Designing an antibody Fv against ArsD

The target is the arsenical resistance operon trans-acting repressor ArsD from Trichococcus.

Target sequence: MDIEYYVFDKTNAQSEKVEVAIEIMRSLSMYKDLFKDSNNYFLYSLKHSQKEFKENKDVWNLIETHGMDILPVVCIDKKIYKTKDVLSVEEMGALTNSAISYQIDDTSS

Starting Fv, with VH and VL each numbered sequentially: VH: QVQLVQSGAEVKKPGASVKVSCKASGYTGILYVDHWVRQAPGQGLEWMGYIYPLSGTTKYNEKFRGKATMTSDTSASTAYMELSSLRSDDTAVYYCARRNILFGTMDYWGQGTTVTVSS VL: DIVMTQSPSTLSASVGDRVTITCKASQDIEEYLAWYQQKPGKAPKLLISDATKLRSGVPSRFSGSGSGTEFTLTISSLQPDDFATYFCQQRDLLPLTFGQGTKLEIK

Backbone model:
């Protein structure tokens, strides 16, 4: 599966939940092929990924018709899965064979 | 809590190889990557690459491709970095640093391993 | 590659001084910048993550500011333990890159 997040930058996140989810996806996108599964993780921000925003016509149309408040948008296999929200830890674990749902570190560092 | 302990200093001749180890303790999770960073004498820090210990997935800084080889032994909680075909300009301190995948603002550093390459 | 440029390269200051170190990125890295302190013979120590977030156990006299391409590290009242070299590091894109360092010396 291709899991794509279309977001504002992290400084414009609407909640702590969304800010954390952006950080998780950013890390998964940076560390590609970590789990050696069939899943790919993409984080697209308006500042860095204008090409990718415009190339996804469904996402771009939502922005043009509903404004930027439609973000974040989650796409799975190029289809819109969620708007104005991110995947929960449970959804992410169910969609991937990753250990994300097992790992909740506190502030020990 | 998390501690990274690296192998001791090495003195090598040009053309030799060296393998630096980085043993982790105090960590109970599975979502970390181990980064390798070098610092030549009197110089700044250079990122060499990372390894994800559980899958063995690696990413190298292109500058170090072919020079460095990163591996891991998860049963020993140890990451390794091998430098091949050593030259005098490979003389540096080599650090391992562990970063949590989910919380990219948390990292831990080993004490560094000095590798000296001289004829 | 994202080039990180620090200024000044060397800074002389006295205990009690307010000091500021600047880091510039060659492109917009949002808030994905860290500040490290390094003493001779020691590993770097993370002080500030995400431009402004002070790490637990780091004295409150340290602060960070900025976003995008320009960032600052400020020490509000310099203490003897603060004489060290300071590095910024971006974590926006691979390869991860560091500034060249700022050596903070006693005047």
């Amino acid at each position: 599966m291709d899991i794509e997040y279309y977001v504002f930058d992290k400084t414009n996140a609407q909640s702590e939940k969304v800010e954390v989810a952006i950080e998780i996806m950013r890390s998964l996108s940076m560390y590609k092929d970590l789990f050696k599964d069939s899943n790919n993780y993409f984080l697209y921000s308006l500042k860095h990924s204008q090409k990718e925003f415009k190339e996804n016509k469904d996402v771009w149309n939502l922005i043009e018709t509903h404004g930027m408040d439609i973000l974040p948008v989650v796409c799975i296999d190029k289809k819109i899965y969620k708007t104005k929200d991110v995947l929960s830890v449970e959804e992410m674990g169910a969609l991937t064979n990753s250990a994300i749902s097992y790992q909740i570190d506190d502030t020990s560092s | 809590q998390v501690q990274l302990v690296q192998s001791g200093a090495e003195v090598k001749k040009p053309g030799a190889s060296v393998k630096v180890s980085c043993k982790a303790s105090g960590y109970t999770g599975i979502l970390y990557v181990d980064h390798w960073v070098r610092q030549a004498p009197g110089q700044g820090l250079e990122w060499m690459g990372y390894i994800y210990p559980l899958s063995g997935t690696t990413k190298y800084n292109e500058k170090f491709r072919g020079k460095a080889t990163m591996t891991s032994d998860t049963s020993a909680s140890t990451a390794y970095m091998e430098l091949s075909s050593l030259r005098s300009d490979d003389t540096a301190v080599y650090y391992c640093a562990r970063r949590n995948i989910l919380f990219g603002t948390m990292d831990y550093w080993g004490q560094g391993t000095t590798v000296t390459v001289s004829s | 590659d994202i080039v990180m440029t620090q200024s000044p390269s060397t800074l002389s200051a006295s205990v009690g001084d307010r000091v500021t170190i600047t880091c510039k990125a060659s492109q917009d890295i949002e808030e994905y910048l860290a500040w490290y302190q390094q003493k001779p013979g020691k590993a770097p120590k993370l002080l500030i993550s995400d431009a402004t977030k002070l790490r637990s156990g780091v004295p409150s006299r340290f602060s960070g500011s900025g976003s995008g391409t320009e960032f600052t590290l400020t020490i509000s009242s310099l203490q003897p333990d603060d004489f060290a070299t300071y590095f910024c590091q971006q974590r926006d894109l691979l390869p991860l890159t560091f500034g060249q360092g700022t050596k903070l010396e006693i005047k």

All structures and binding outcomes here are computational predictions, and none comes from an assay.

1. Q: Is the candidate with VH F103→R and VL L94→F predicted to lose affinity? A: No, it gains predicted affinity and becomes the current lead. In CDR-H3, VH F103 has no stable contact, while arginine grazes target V20 and E23. In CDR-L3, VL F94 keeps leucine's contact with target M30 and adds Y31. The larger ring may cover this hydrophobic patch better, but the pose shifts and neither mutation is tested alone.

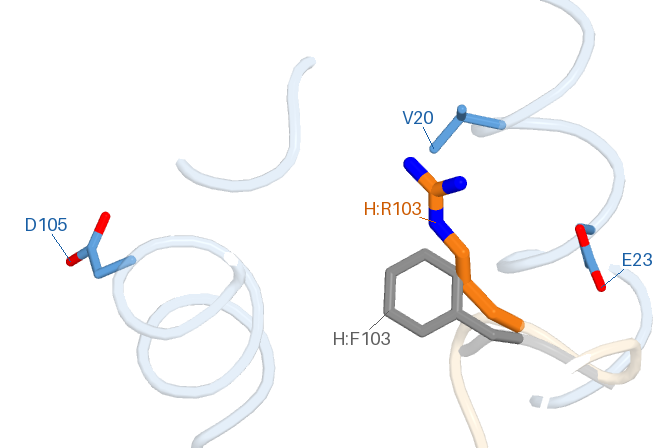
VH F103→R, with the old side chain gray, the new one orange, and target V20, E23 and D105 blue. In every panel, a dashed line is a polar contact in that particular model; only those that persist from model to model count as bonds in the text.

2. Q: Is modelled binding diminished by VH R99→Q, VH I101→L and VL L96→A? A: No, it is enhanced, and all three carry forward. VH Q99 keeps arginine's hydrogen bond to target Y31 and also rests against it. VH L101 lies against target S27 and Y31, whereas isoleucine touches L34 and makes a backbone hydrogen bond to S27. VL A96 gives up a faint contact with target M30. A closer fit around target Y31 may explain the gain.

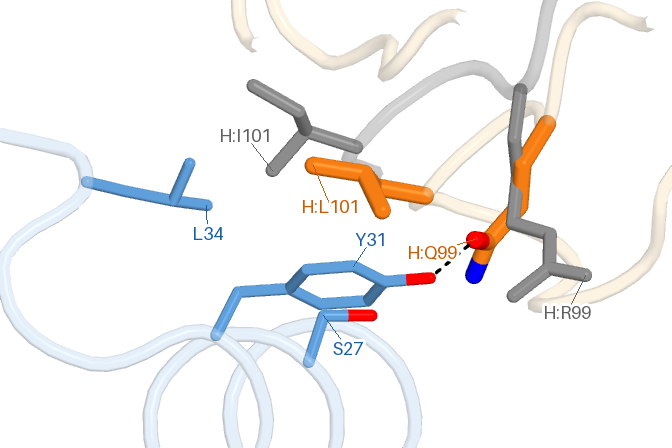
VH I101→L and R99→Q beside target S27, Y31 and L34.

3. Q: With VH V33→L and VL D92→T, which way does predicted binding move? A: Neither way, so the current lead stays. Either side chain at VH 33 meets target Y31. VL T92 loses aspartate's salt bridge and backbone hydrogen bond to target R26 and only brushes M30. New contacts with target L34 in the shifted pose may compensate.

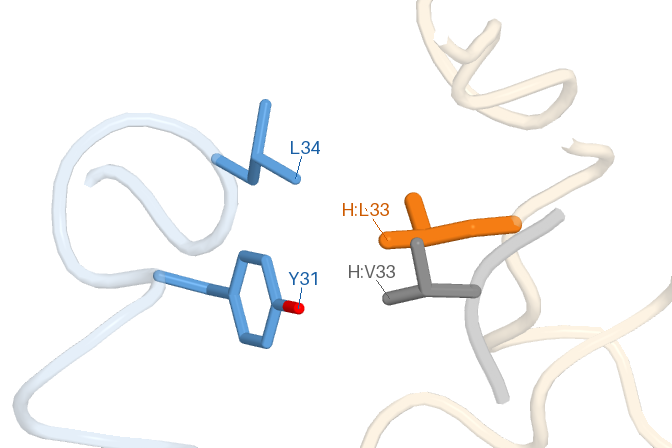
VH V33→L beside target Y31 and L34.

4. Q: How does the candidate with VH S55→L and VL R91→Q fare against the current lead? A: About equally in the prediction, and it is set aside. VH L55 loses serine's hydrogen bonds to target L34 and K36. VL Q91 keeps the backbone hydrogen bond to target R26 but drops the salt bridge to E23. A new bridge from VL D50 to target R26 may offset these losses.

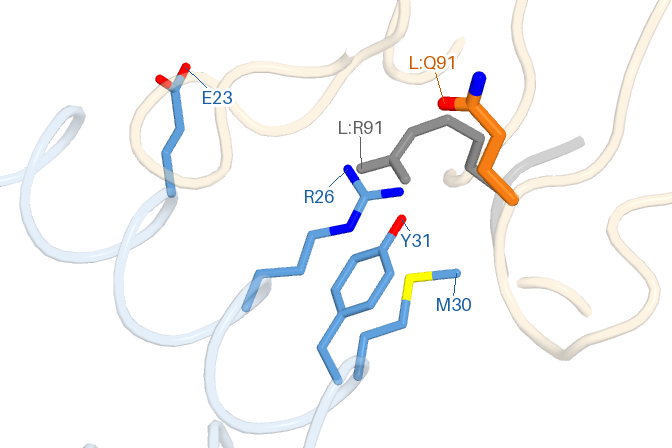
VL R91→Q with target E23, R26, M30 and Y31.

5. Q: Would VH R103→Y and VL R91→I make binding worse or better? A: Worse, as modelled. In the current lead, these arginines pair with target E16 and E23, respectively, and the neutral replacements lose both salt bridges. Giving up both at once may be the cost, since candidate 4 tolerates losing the one from VL R91.

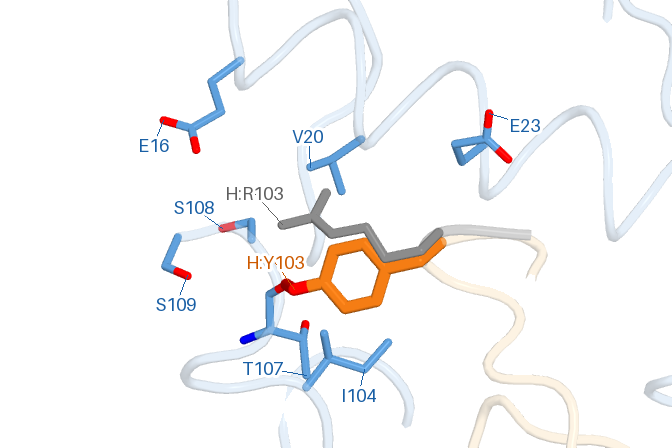
VH R103→Y with target residues including E16, E23, T107 and S108.

6. Q: If built, would a candidate with VH G29→R and VL R91→K beat the current lead? A: Probably not; it is predicted to fall short. VH R29 skims target Y102 and D106, where glycine has no lasting contact. VL K91 keeps the positive charge yet loses the bridge to target E23, suggesting that arginine's reach matters for that pairing. The pose also shifts and VH L31 leaves target I100, so the cause is uncertain.

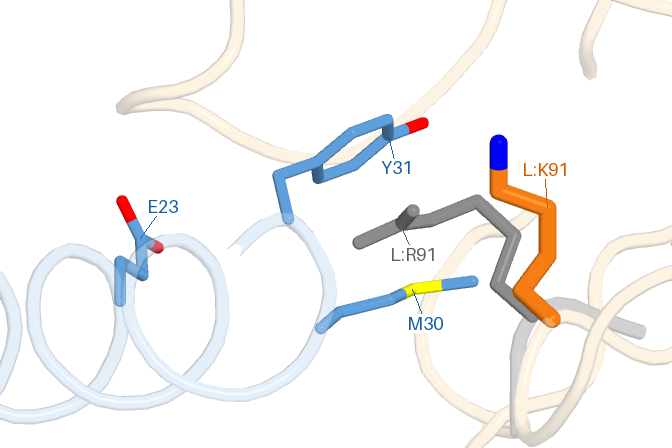
VL R91→K near target E23, M30 and Y31.

7. Q: Does the candidate with VH L31→F, Q99→S and L101→I lose affinity? A: Yes, predicted affinity falls sharply. VH L31 touches target I24, F35 and I100, but phenylalanine retains only I100. The short VH S99 loses the hydrogen bond to target Y31, while VH I101 keeps Y31 and reaches F35. Poorer fit across this largely hydrophobic surface is a plausible cause.

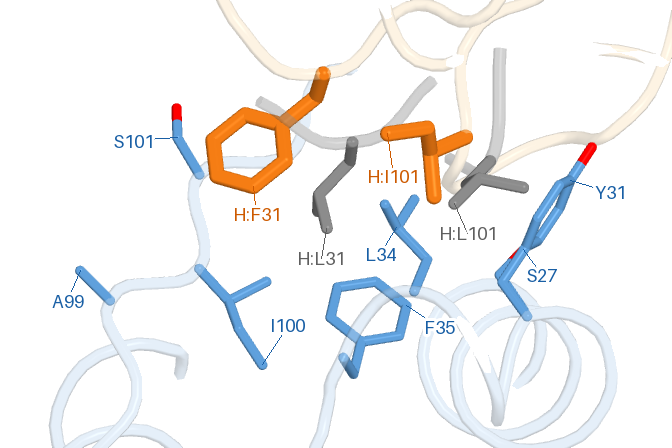
VH L31→F and L101→I with target residues including S27, Y31, F35 and I100.

8. Q: Is binding diminished by VH L101→A, R103→V and G104→E? A: Yes, computed binding is greatly diminished. Alanine loses leucine's contact with target Y31, and valine cannot form arginine's bridge to target E16. VH E104 finds no steady partner where glycine grazes target E23. Less packing and more negative charge near an acidic surface could both contribute.

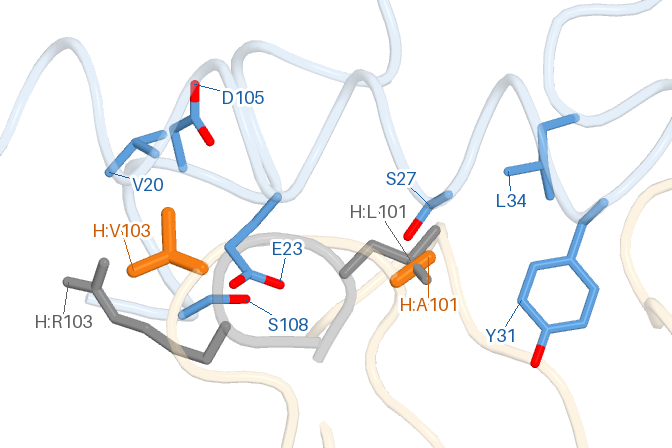
VH L101→A and R103→V with target residues including E23, S27, Y31 and L34.

9. Q: In which direction do VH L31→F, VL I29→V and VL Y32→E move binding? A: Predicted binding stays about level, and the current lead remains. VH F31 now sits against target L28 and F35, so phenylalanine can be accommodated here. VL E32 trades tyrosine's packing against target K10, T11 and R26 for a salt bridge to R26. Neither residue at VL 29 engages the target consistently.

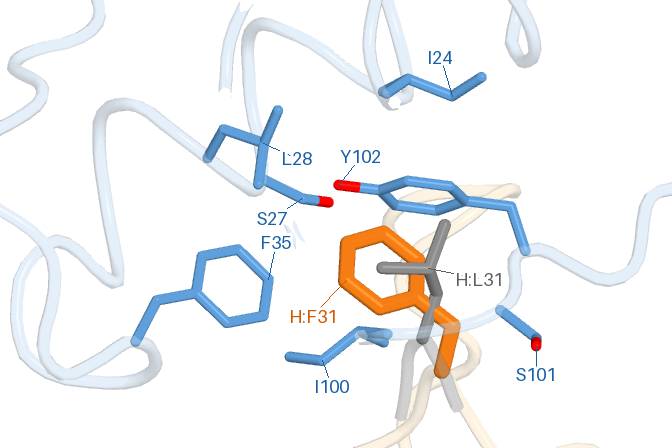
VH L31→F with target residues including I24, L28, F35 and I100.

10. Q: How does a candidate with VH R103→E and VL A96→L compare with the current lead? A: It fares better in the prediction and takes over. VH E103 gives up the bridge to target E16 and only brushes E23, while the restored VL L96 regains a light touch on target M30. These contacts do not explain the improvement.

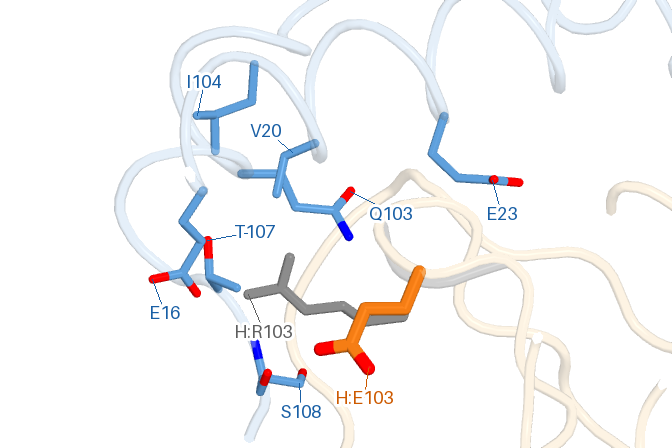
VH R103→E with target residues including E16, V20 and E23.

11. Q: Would VH V33→S and G104→R make this binder worse or better? A: Far worse, by prediction. Serine loses valine's contact with target Y31. Where glycine just reaches target E23, arginine bridges to E16 and lies against K17 and V20, but the Fv adopts a different pose. A bulky residue at VH 104 may not fit the earlier arrangement.

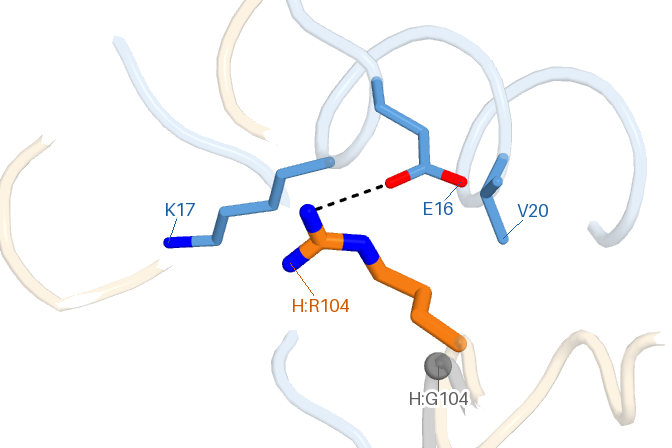
VH G104→R near target E16, K17 and V20, with the old binder laid onto the new pose.

12. Q: Would a candidate built with VH L101→I and VL D28→E outdo the current lead? A: Probably not; it is expected to fall far short. VL E28 turns a faint contact with target H48 into a hydrogen bond. VH I101 keeps target Y31 but packs against F35 instead of S27, and VH H35 loses its packing on target Y31. Isoleucine branches closer to the backbone than leucine, which may unsettle its neighbours.

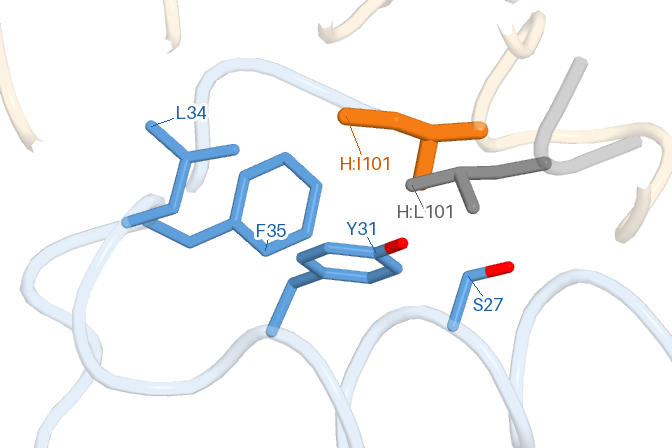
VH L101→I beside target S27, Y31, L34 and F35.

13. Q: Do VH V33→M, VL Y32→V and VL F94→R cost affinity? A: Yes, the predicted loss is large. In the current lead, VH V33 and VL F94 both meet target Y31, and VL Y32 contacts target K10, T11 and R26. The candidate cannot be placed reliably, so its contacts are unknown. Removing two interface rings may be too disruptive.

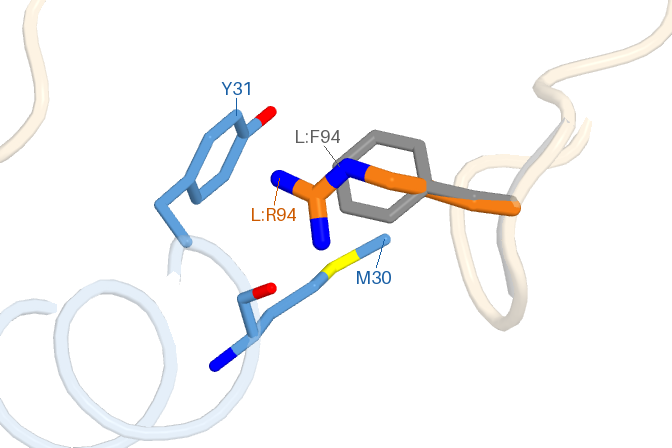
VL F94→R near target M30 and Y31, with the candidate laid onto the earlier design's pose.

14. Q: Is binding diminished with VH L101→I and VL E30→I? A: Yes, modelled binding drops steeply. VL I30 stays against target H48 but lacks glutamate's bridge to K10. VH I101 again reaches target F35, the pose shifts, and VH L31 loses target I24. The recurring loss with different partner mutations points to isoleucine at VH 101, though no candidate isolates it.

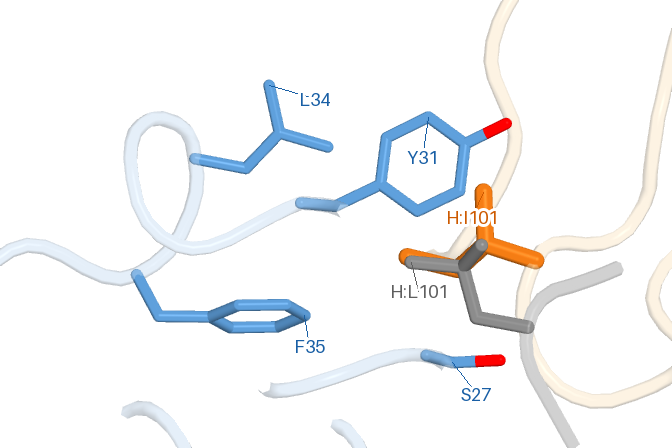
VH L101→I with target S27, Y31, L34 and F35.

15. Q: Which way does binding go with VH L102→G and VL E30→D? A: No real change is predicted, and neither mutation is kept. Glycine gives up most of leucine's packing against target V20, I24 and T107. VL D30 bridges to target K47 instead of K10 and hydrogen-bonds to H48. Added salt bridges from VL D28 and D50 may balance the lost packing.

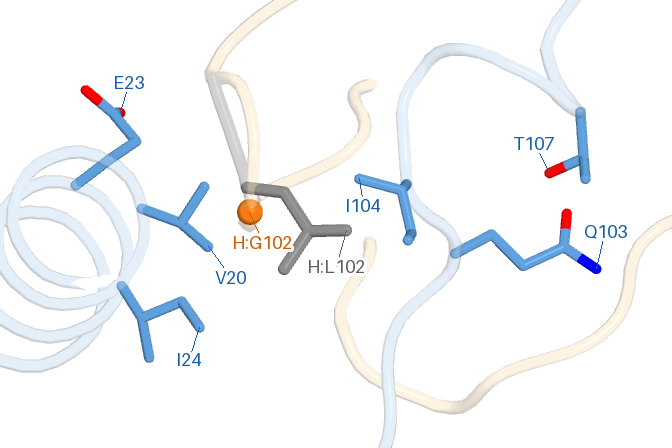
VH L102→G with target residues including V20, E23, I24 and T107.

16. Q: How does the candidate with VH E103→R and VL E30→D fare against the current lead? A: About equally, as computed, so the current lead stands. VH R103 regains the bridge to target E16, and VL D30 again swaps target K10 for K47. Meanwhile, VL Y32 loses its hydrogen bond to target R26. Extra salt bridges need not bring a predicted gain.

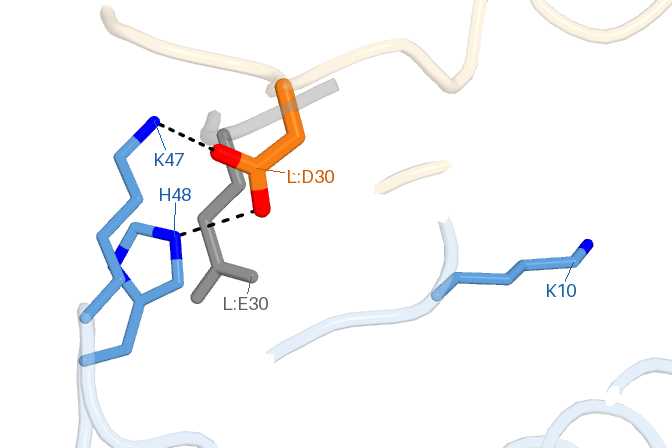
VL E30→D near target K10, K47 and H48.

The best design overall is candidate 10, which is predicted to bind far better than the start and has a confidently modelled interface. It carries VH R99→Q, I101→L and F103→E, plus VL L94→F.

Final sequence: VH: QVQLVQSGAEVKKPGASVKVSCKASGYTGILYVDHWVRQAPGQGLEWMGYIYPLSGTTKYNEKFRGKATMTSDTSASTAYMELSSLRSDDTAVYYCARQNLLEGTMDYWGQGTTVTVSS VL: DIVMTQSPSTLSASVGDRVTITCKASQDIEEYLAWYQQKPGKAPKLLISDATKLRSGVPSRFSGSGSGTEFTLTISSLQPDDFATYFCQQRDLFPLTFGQGTKLEIK

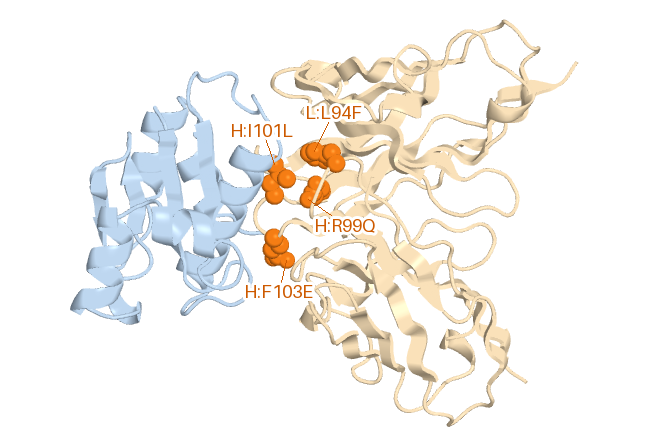
The final complex, with the target pale blue, the binder pale orange and side chains that differ from the start as orange spheres.

The predictions favor a binder that surrounds target Y31, using leucine at VH 101, a hydrogen-bonding glutamine at VH 99, valine or leucine at VH 33, and an aromatic ring at VL 94. A hydrophobic residue at VH 31 covers the patch around target F35 and I100. On the charged side, VL R91, D92 and E30 pair with target E23, R26 and K10, respectively, although individual bridges appear exchangeable. VH 102 seems tolerant, and VH 103 accepts either charge.

Because the mutations come in groups, these preferences are inferences. The most consistent warning is against isoleucine at VH 101. The predictions also disfavor candidates that shrink the side chains around target Y31, put arginine at VL 94, or replace VH G104 with a large charged residue.